Fitting a Minibinder to a Cyclic Nucleotide-Binding Domain

A glutamate on a helix near the target's C-terminus stood out at this site, placing a negative charge beside a patch of alanine and leucine side chains. The target was a cyclic nucleotide-binding domain-containing protein from Nocardioidaceae, and the binder was a 76-residue minibinder. All structures and effects described here came from computation, and none was measured experimentally.

Target sequence: MRLHPQNKKIRMLRALPLFADCKTRELAEVAAIADEIQLPAGRVMARENAEGGEFIVIAEGTAEVTAEVQHGDQSIADLGPGDFFGEIALVTGRRRNATVVATSPVRALVIEGHAFLSLLEHSPRIRARVETAVAERLARAS

Starting binder sequence: MERLRVPRRALRDVDPSASSFRVRFRDGGQEYTALLIRFPRDGRVAYVLILTNRDTGEYEHEVIPDEAALRAFLAQ

Predicted complex (target, then binder):
Amino acid sequence: MRLHPQNKKIRMLRALPLFADCKTRELAEVAAIADEIQLPAGRVMARENAEGGEFIVIAEGTAEVTAEVQHGDQSIADLGPGDFFGEIALVTGRRRNATVVATSPVRALVIEGHAFLSLLEHSPRIRARVETAVAERLARAS
Amino acid sequence: MERLRVPRRALRDVDPSASSFRVRFRDGGQEYTALLIRFPRDGRVAYVLILTNRDTGEYEHEVIPDEAALRAFLAQ
Repeated sequence: MRLHPQNKKIRMLRALPLFADCKTRELAEVAAIADEIQLPAGRVMARENAEGGEFIVIAEGTAEVTAEVQHGDQSIADLGPGDFFGEIALVTGRRRNATVVATSPVRALVIEGHAFLSLLEHSPRIRARVETAVAERLARAS
Repeated sequence: MERLRVPRRALRDVDPSASSFRVRFRDGGQEYTALLIRFPRDGRVAYVLILTNRDTGEYEHEVIPDEAALRAFLAQ
């Protein structure tokens, strides 16, 4: 049996840790504002010091996070399915703090920043998970 | 460089057990948001305090390693 396209996106979202505990209504809201994209290996997904405008969740593939640190650019994390980025810039209003580059073909979900912030206002479970991720990442960078 | 300055009055209602606390306040003619986030770290609970200047978009943060440190910070 072929699944309805909206059901496919909702099932994909529920499989991602960020959305795993969401009610169906919350997932429908996320599905309505998220765009699915595919990017080739090597594509820059976010640049350090650029203005952040998007929240991005990796559904398939891998990416590398680099930042200028005490001894030049360093790889500071590898991202895979279920991981997300862009949240710090959006939550704080600051420019992006790292560069993210696809290291394989990537399928991702992209949410425009204003829509993302509105989502957080209405979805306490998502807000709590995003805020925890912000705190963890800022504490590690200190 | 100085530690984060948040008026003690703005933080008087903080509950150390709450997942987060957010307050807006004005200081020196500018508007700020203080956001305190409680999070798990190394099997314990820690906090990050984020002070955002809403007029400029600049922010600073401070890591507060445990509840005792938070209470000491709030007592200042």

The binder laid a four-stranded sheet against the target, whose site residues were all numbered above 80. Binder Ser20 hydrogen-bonded to the glutamate, Glu131, and Arg22 formed a salt bridge with it. Ile37, Phe39, Val48, Ile50, His61 and Val63 covered the target helix from Glu131 to Ala139. Tyr59 reached target Thr92, Arg94 and Leu138, and His61 hydrogen-bonded to Ser142. Each candidate was built from the current lead, initially this design, and compared with it.

The first candidate carried Ala34→Val and Arg54→Ile and was a better predicted binder. Neither position, in strand 2 and a loop respectively, touched the target consistently before or after, and Tyr59 lost its packing against target Thr92. The contacts did not explain the gain. This candidate became the current lead.

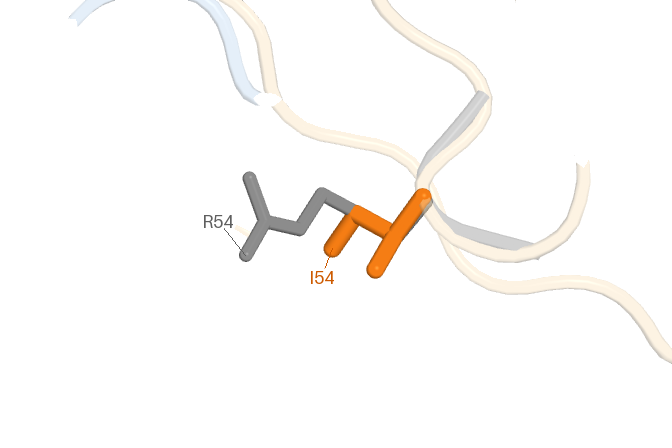
Arg54→Ile, with the old binder laid onto the new pose; old side chains are gray, new ones orange and target residues blue, though none is near enough to appear here. Dashes in these pictures mark polar contacts in a single prediction; only those that persist from model to model count as bonds in the text.

With Phe39→Glu, Arg41→Glu and Glu58→Gly, predicted affinity decreased sharply, and no reliable complex was modelled. In strand 2, Phe39 had lain across target Thr132, Ala135, Glu136 and Ala139, whereas Arg41 and Glu58 only grazed the target. Replacing the ring with a carboxylate probably removed nonpolar packing and set like charges together near Glu136.

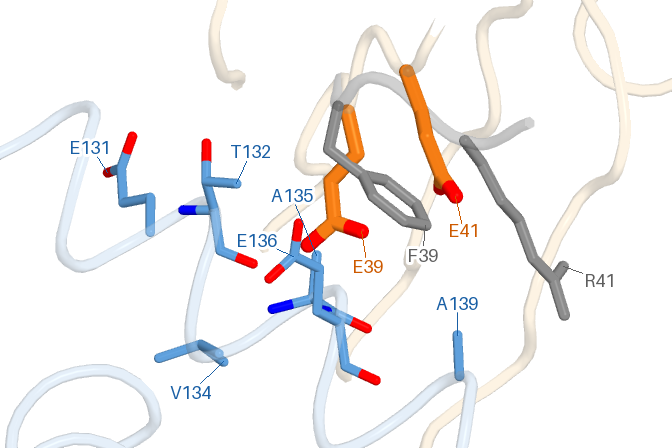
Phe39→Glu and Arg41→Glu, laid onto the earlier pose beside target Ala135, Glu136 and Ala139.

Leu35→Arg with Ile50→Ala gave a far poorer predicted binder that had no dependable pose. Leu35 had been peripheral, but Ile50 in strand 3 had packed against target Thr92 and Leu138. A methyl group may have been too small to fill that space.

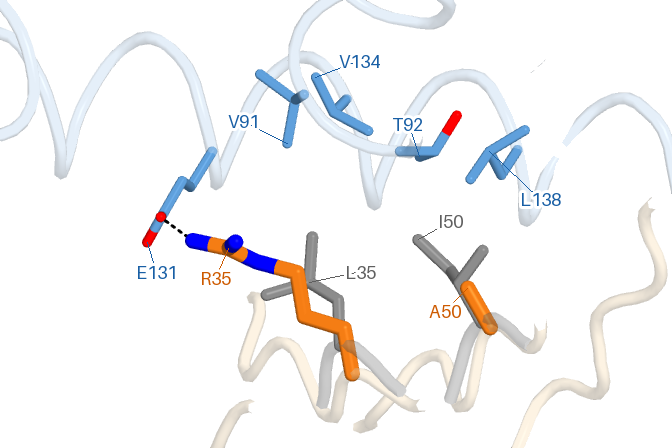
Leu35→Arg and Ile50→Ala near target Val91, Thr92, Glu131 and Leu138.

A candidate combining Thr33→Arg and Arg41→Ile, both in strand 2, was predicted to bind much more weakly. Its placement was uncertain, although Thr33 had made no lasting contact and Arg41 had merely brushed target Ala139. Such sparse contacts left the loss unexplained.

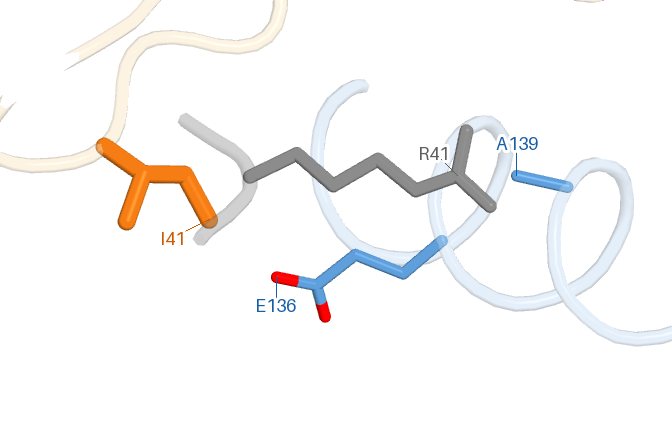
Arg41→Ile, laid onto the earlier pose near target Glu136 and Ala139.

Leu35→Lys, Ile37→Val and Phe39→Val together lowered predicted affinity greatly, leaving no credible pose. Ile37 had rested on target Glu131, Val134 and Ala135, alongside Phe39. Valine kept both positions hydrophobic but shortened their reach, which plausibly loosened the fit against the helix.

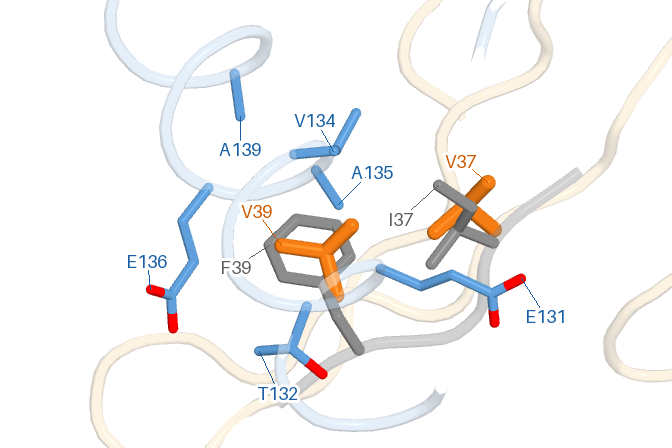
Phe39→Val and Ile37→Val, laid onto the earlier pose along target Glu131 to Ala139.

The pair Phe39→Tyr and Arg41→Leu produced a poorer predicted binder. Tyr39 still packed on target Ala135 and Glu136 but lacked the phenylalanine's contacts with Thr132 and Ala139, and Leu41 made no consistent contact. The added hydroxyl may have shifted the ring, though the second mutation could also have contributed.

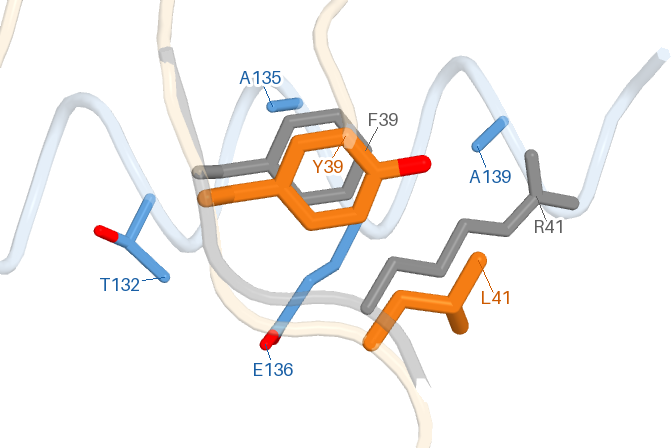
Phe39→Tyr and Arg41→Leu beside target Thr132, Ala135, Glu136 and Ala139.

Predicted affinity fell with Leu35→Arg, Val48→Ile and His61→Phe. Arg35 gained a salt bridge to target Glu131 and a hydrogen bond to the Val91 backbone, while Ile48 kept the valine's contacts with Ala135 and Leu138. In strand 4, however, Phe61 could only pack against Leu138 and Ser142, where histidine had hydrogen-bonded to both. Ile37 also lost touch with target Val134. These losses apparently outweighed the new polar contacts.

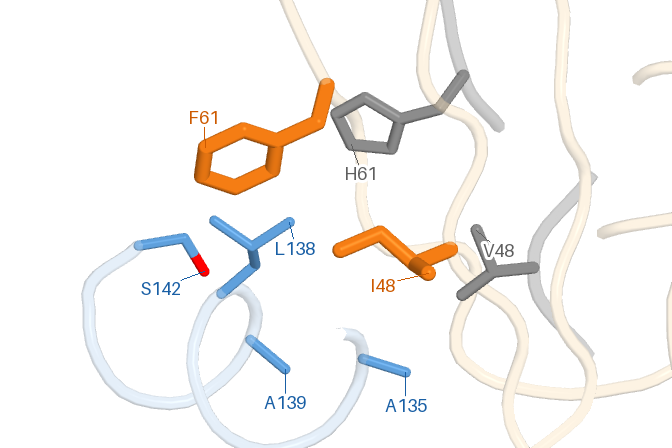
Val48→Ile and His61→Phe near target Ala135, Leu138 and Ser142.

The next candidate, with Thr52→Arg, Tyr59→Phe and His61→Ile, was a much poorer predicted binder and could not be placed reliably. The original side chains had hydrogen-bonded to the target's Thr92 backbone, to Arg94, and to the Leu138 backbone and Ser142, respectively. Disturbing these together, while putting a positive charge near Arg94, may have been too costly.

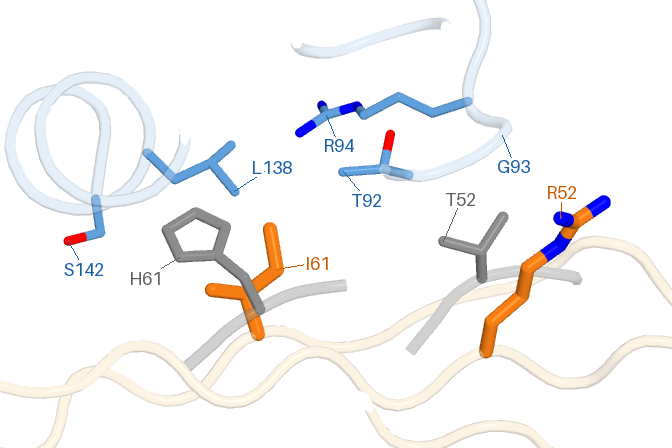
His61→Ile and Thr52→Arg near target Thr92, Arg94, Leu138 and Ser142.

Glu31→Arg, Tyr32→Trp, Val48→Ala and Tyr59→Phe yielded a candidate predicted to bind more tightly. Positions 31 and 32 stayed clear of the target, and Ala48 retained contact with Ala135 but not Leu138. Phe59 gave up the hydrogen bond to target Arg94 and packed against Thr92, Arg94 and Leu138. This broader packing may have helped, although Phe59 had also appeared in the preceding, weaker candidate. All four mutations passed into the current lead.

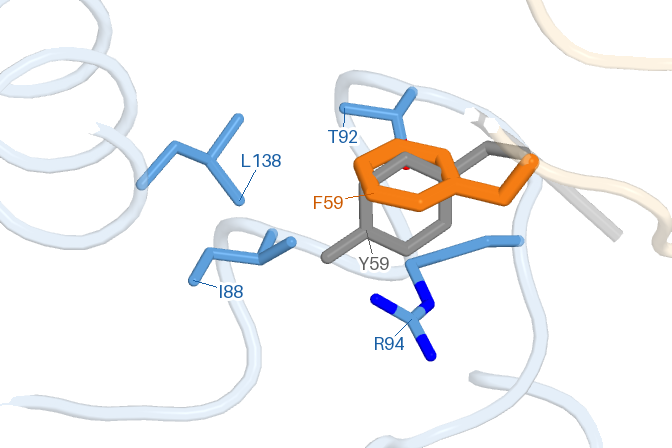
Tyr59→Phe among target Ile88, Thr92, Arg94 and Leu138.

After Ser20→Glu and Phe39→Leu, predicted affinity dropped steeply and no convincing pose remained. Ser20 in strand 1 had hydrogen-bonded to target Glu131, which a glutamate would be expected to repel. Leucine also lacked the broad, flat face that Phe39 had presented to the helix.

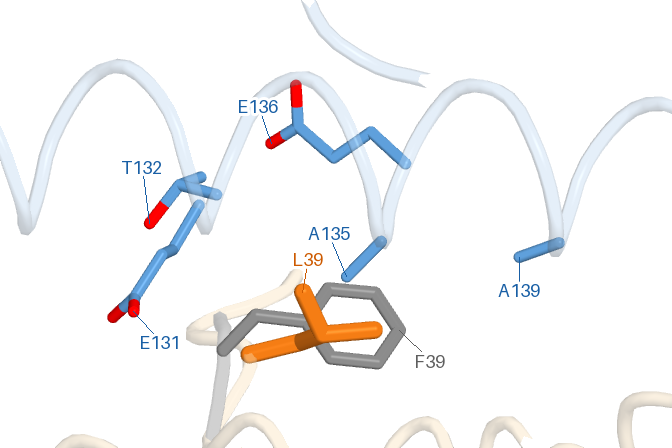
Phe39→Leu, laid onto the earlier pose by target Thr132, Ala135, Glu136 and Ala139.

Combining Ile37→Asn, Phe39→Asn, Arg41→Ile and Thr52→Asn made a far poorer predicted binder, with no settled position on the target. Polar amides replaced both hydrophobic groups covering target Ala135 and probably found few partners there. Thr52's hydrogen bond to the target backbone and its packing on Thr92 and Gly93 were also put at risk.

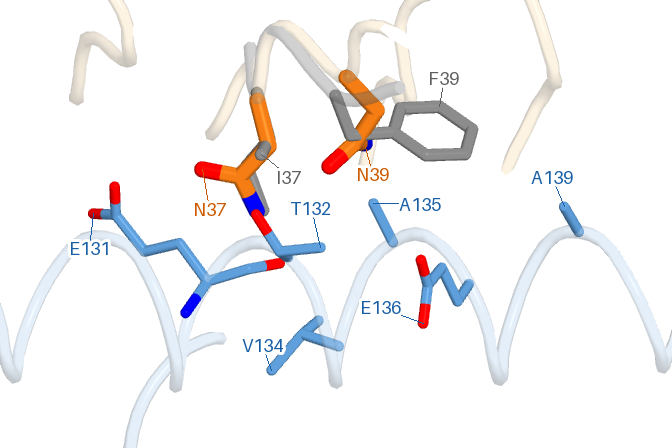
Phe39→Asn and Ile37→Asn, laid onto the earlier pose around target Val134, Ala135 and Glu136.

The candidate bearing Ser20→Glu, Phe39→Asn and Val63→Phe was predicted to bind far more weakly and lacked a trustworthy pose. It again set an acid near target Glu131 and removed the ring at position 39. Phenylalanine may additionally have crowded target Ala139, on which the compact Val63 had rested.

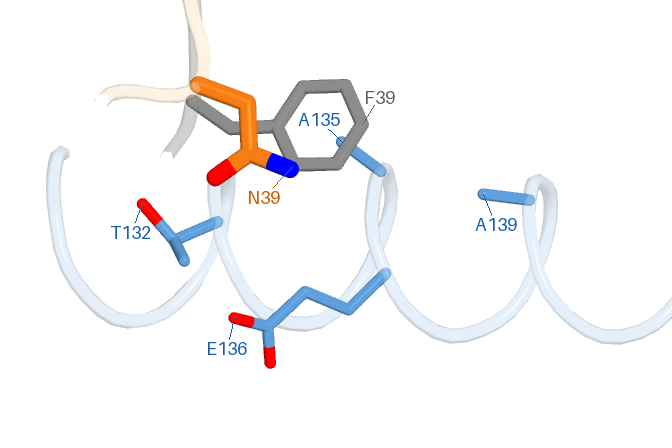
Phe39→Asn, laid onto the earlier pose facing target Thr132, Ala135, Glu136 and Ala139.

Leu35→Ile and Phe39→Arg caused a large decrease in predicted affinity, and the complex was not modelled with confidence. Leu35 had only skimmed target Val91 and Thr92, making position 39 the likelier cause. Arginine could in principle pair with target Glu136, but its charged tip was probably ill suited to the neighboring alanines.

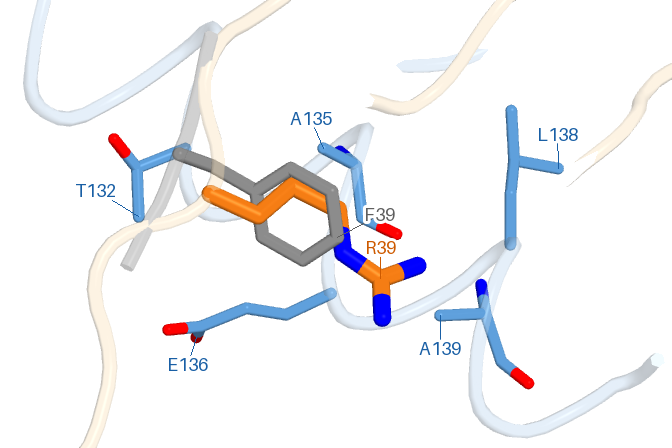
Phe39→Arg, laid onto the earlier pose near target Ala135, Glu136 and Ala139.

With Ser20→Gln, Ala48→His and Ile50→Leu, the design was a much poorer predicted binder whose pose was unresolved. Histidine may have been too bulky where Ala48 met target Ala135. The other mutations altered the reach of the hydrogen-bonding group at Glu131 and the branching of the side chain against Thr92 and Leu138.

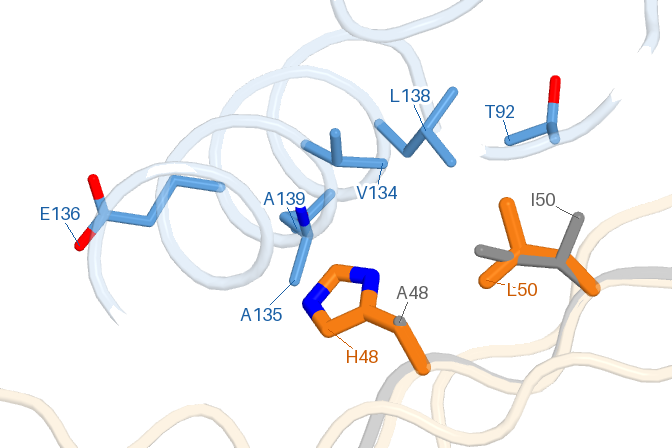
Ile50→Leu and Ala48→His, laid onto the earlier pose against target Thr92, Ala135 and Leu138.

Predicted affinity increased with Glu2→Val, Val23→Gly and Thr52→Leu. Only position 52, in strand 3, contacted the target. Threonine had hydrogen-bonded to the Thr92 backbone and packed on Thr92 and Gly93, whereas leucine lay against Gly93 and Arg94. Nonpolar contact with this loop may have offset the loss of that bond and of the one between His61 and the target's Leu138 backbone. The candidate became the current lead.

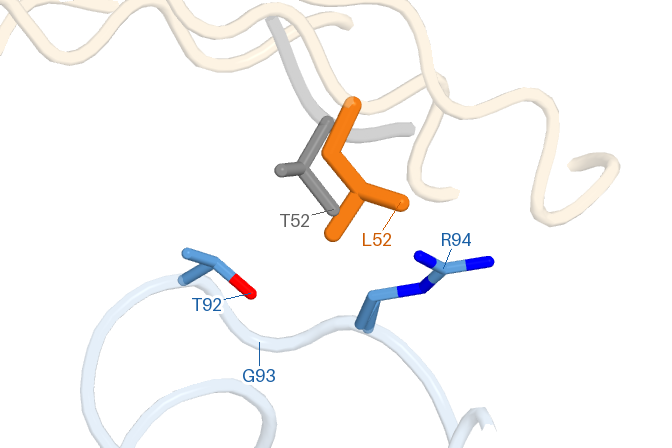
Thr52→Leu beside target Thr92, Gly93 and Arg94.

Leu52→Ile with Phe59→Lys was predicted to bind much more weakly, and no reliable pose emerged. Both original side chains had packed against target Arg94, with Phe59 also reaching Thr92 and Leu138. Lysine likely sacrificed that aromatic packing and repelled the arginine, while isoleucine's earlier branch may have fitted the loop less well.

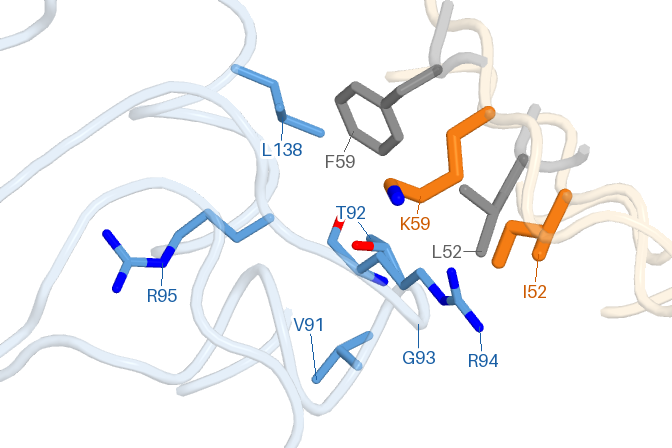
Phe59→Lys and Leu52→Ile near target Thr92, Gly93, Arg94 and Leu138.

The best design overall was therefore the lead obtained with Glu2→Val, Val23→Gly and Thr52→Leu. It also retained Glu31→Arg, Tyr32→Trp, Ala34→Val, Val48→Ala, Arg54→Ile and Tyr59→Phe, and was a far better predicted binder than the starting design. In its confidently modelled interface, Arg22 hydrogen-bonded to the target's Val91 backbone and Pro40 packed on Thr132.

Final binder sequence: MVRLRVPRRALRDVDPSASSFRGRFRDGGQRWTVLLIRFPRDGRVAYALILLNIDTGEFEHEVIPDEAALRAFLAQ

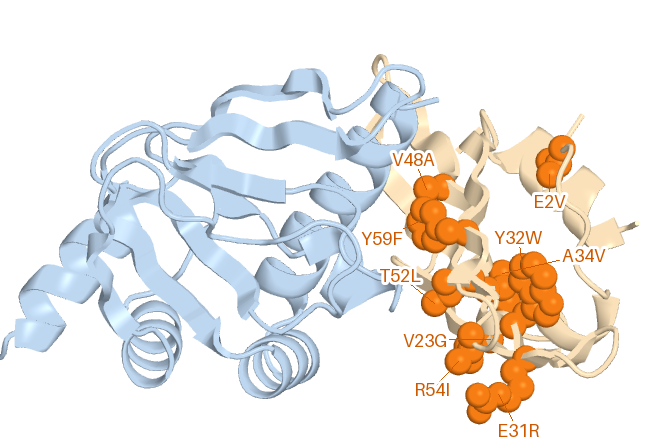
The final complex, with the target pale blue, the binder pale orange and side chains that differ from the start as orange spheres.

Because mutations always came in groups, individual preferences remained inferences. The predictions favored hydrophobic cover for the target helix around Ala135 and Leu138, supplied by binder Phe39, Ile37 and Ile50, with small side chains at 48 and 63. They favored Leu52 and Phe59 against the target's Thr92 to Arg94 segment, and hydrogen bonds from Ser20 to Glu131 and from His61 to Ser142. They disfavored every candidate that replaced Phe39, Ile37, Ile50 or His61, as well as those placing an acid opposite Glu131, a positive charge beside Arg94 or extra bulk at positions 48 and 63.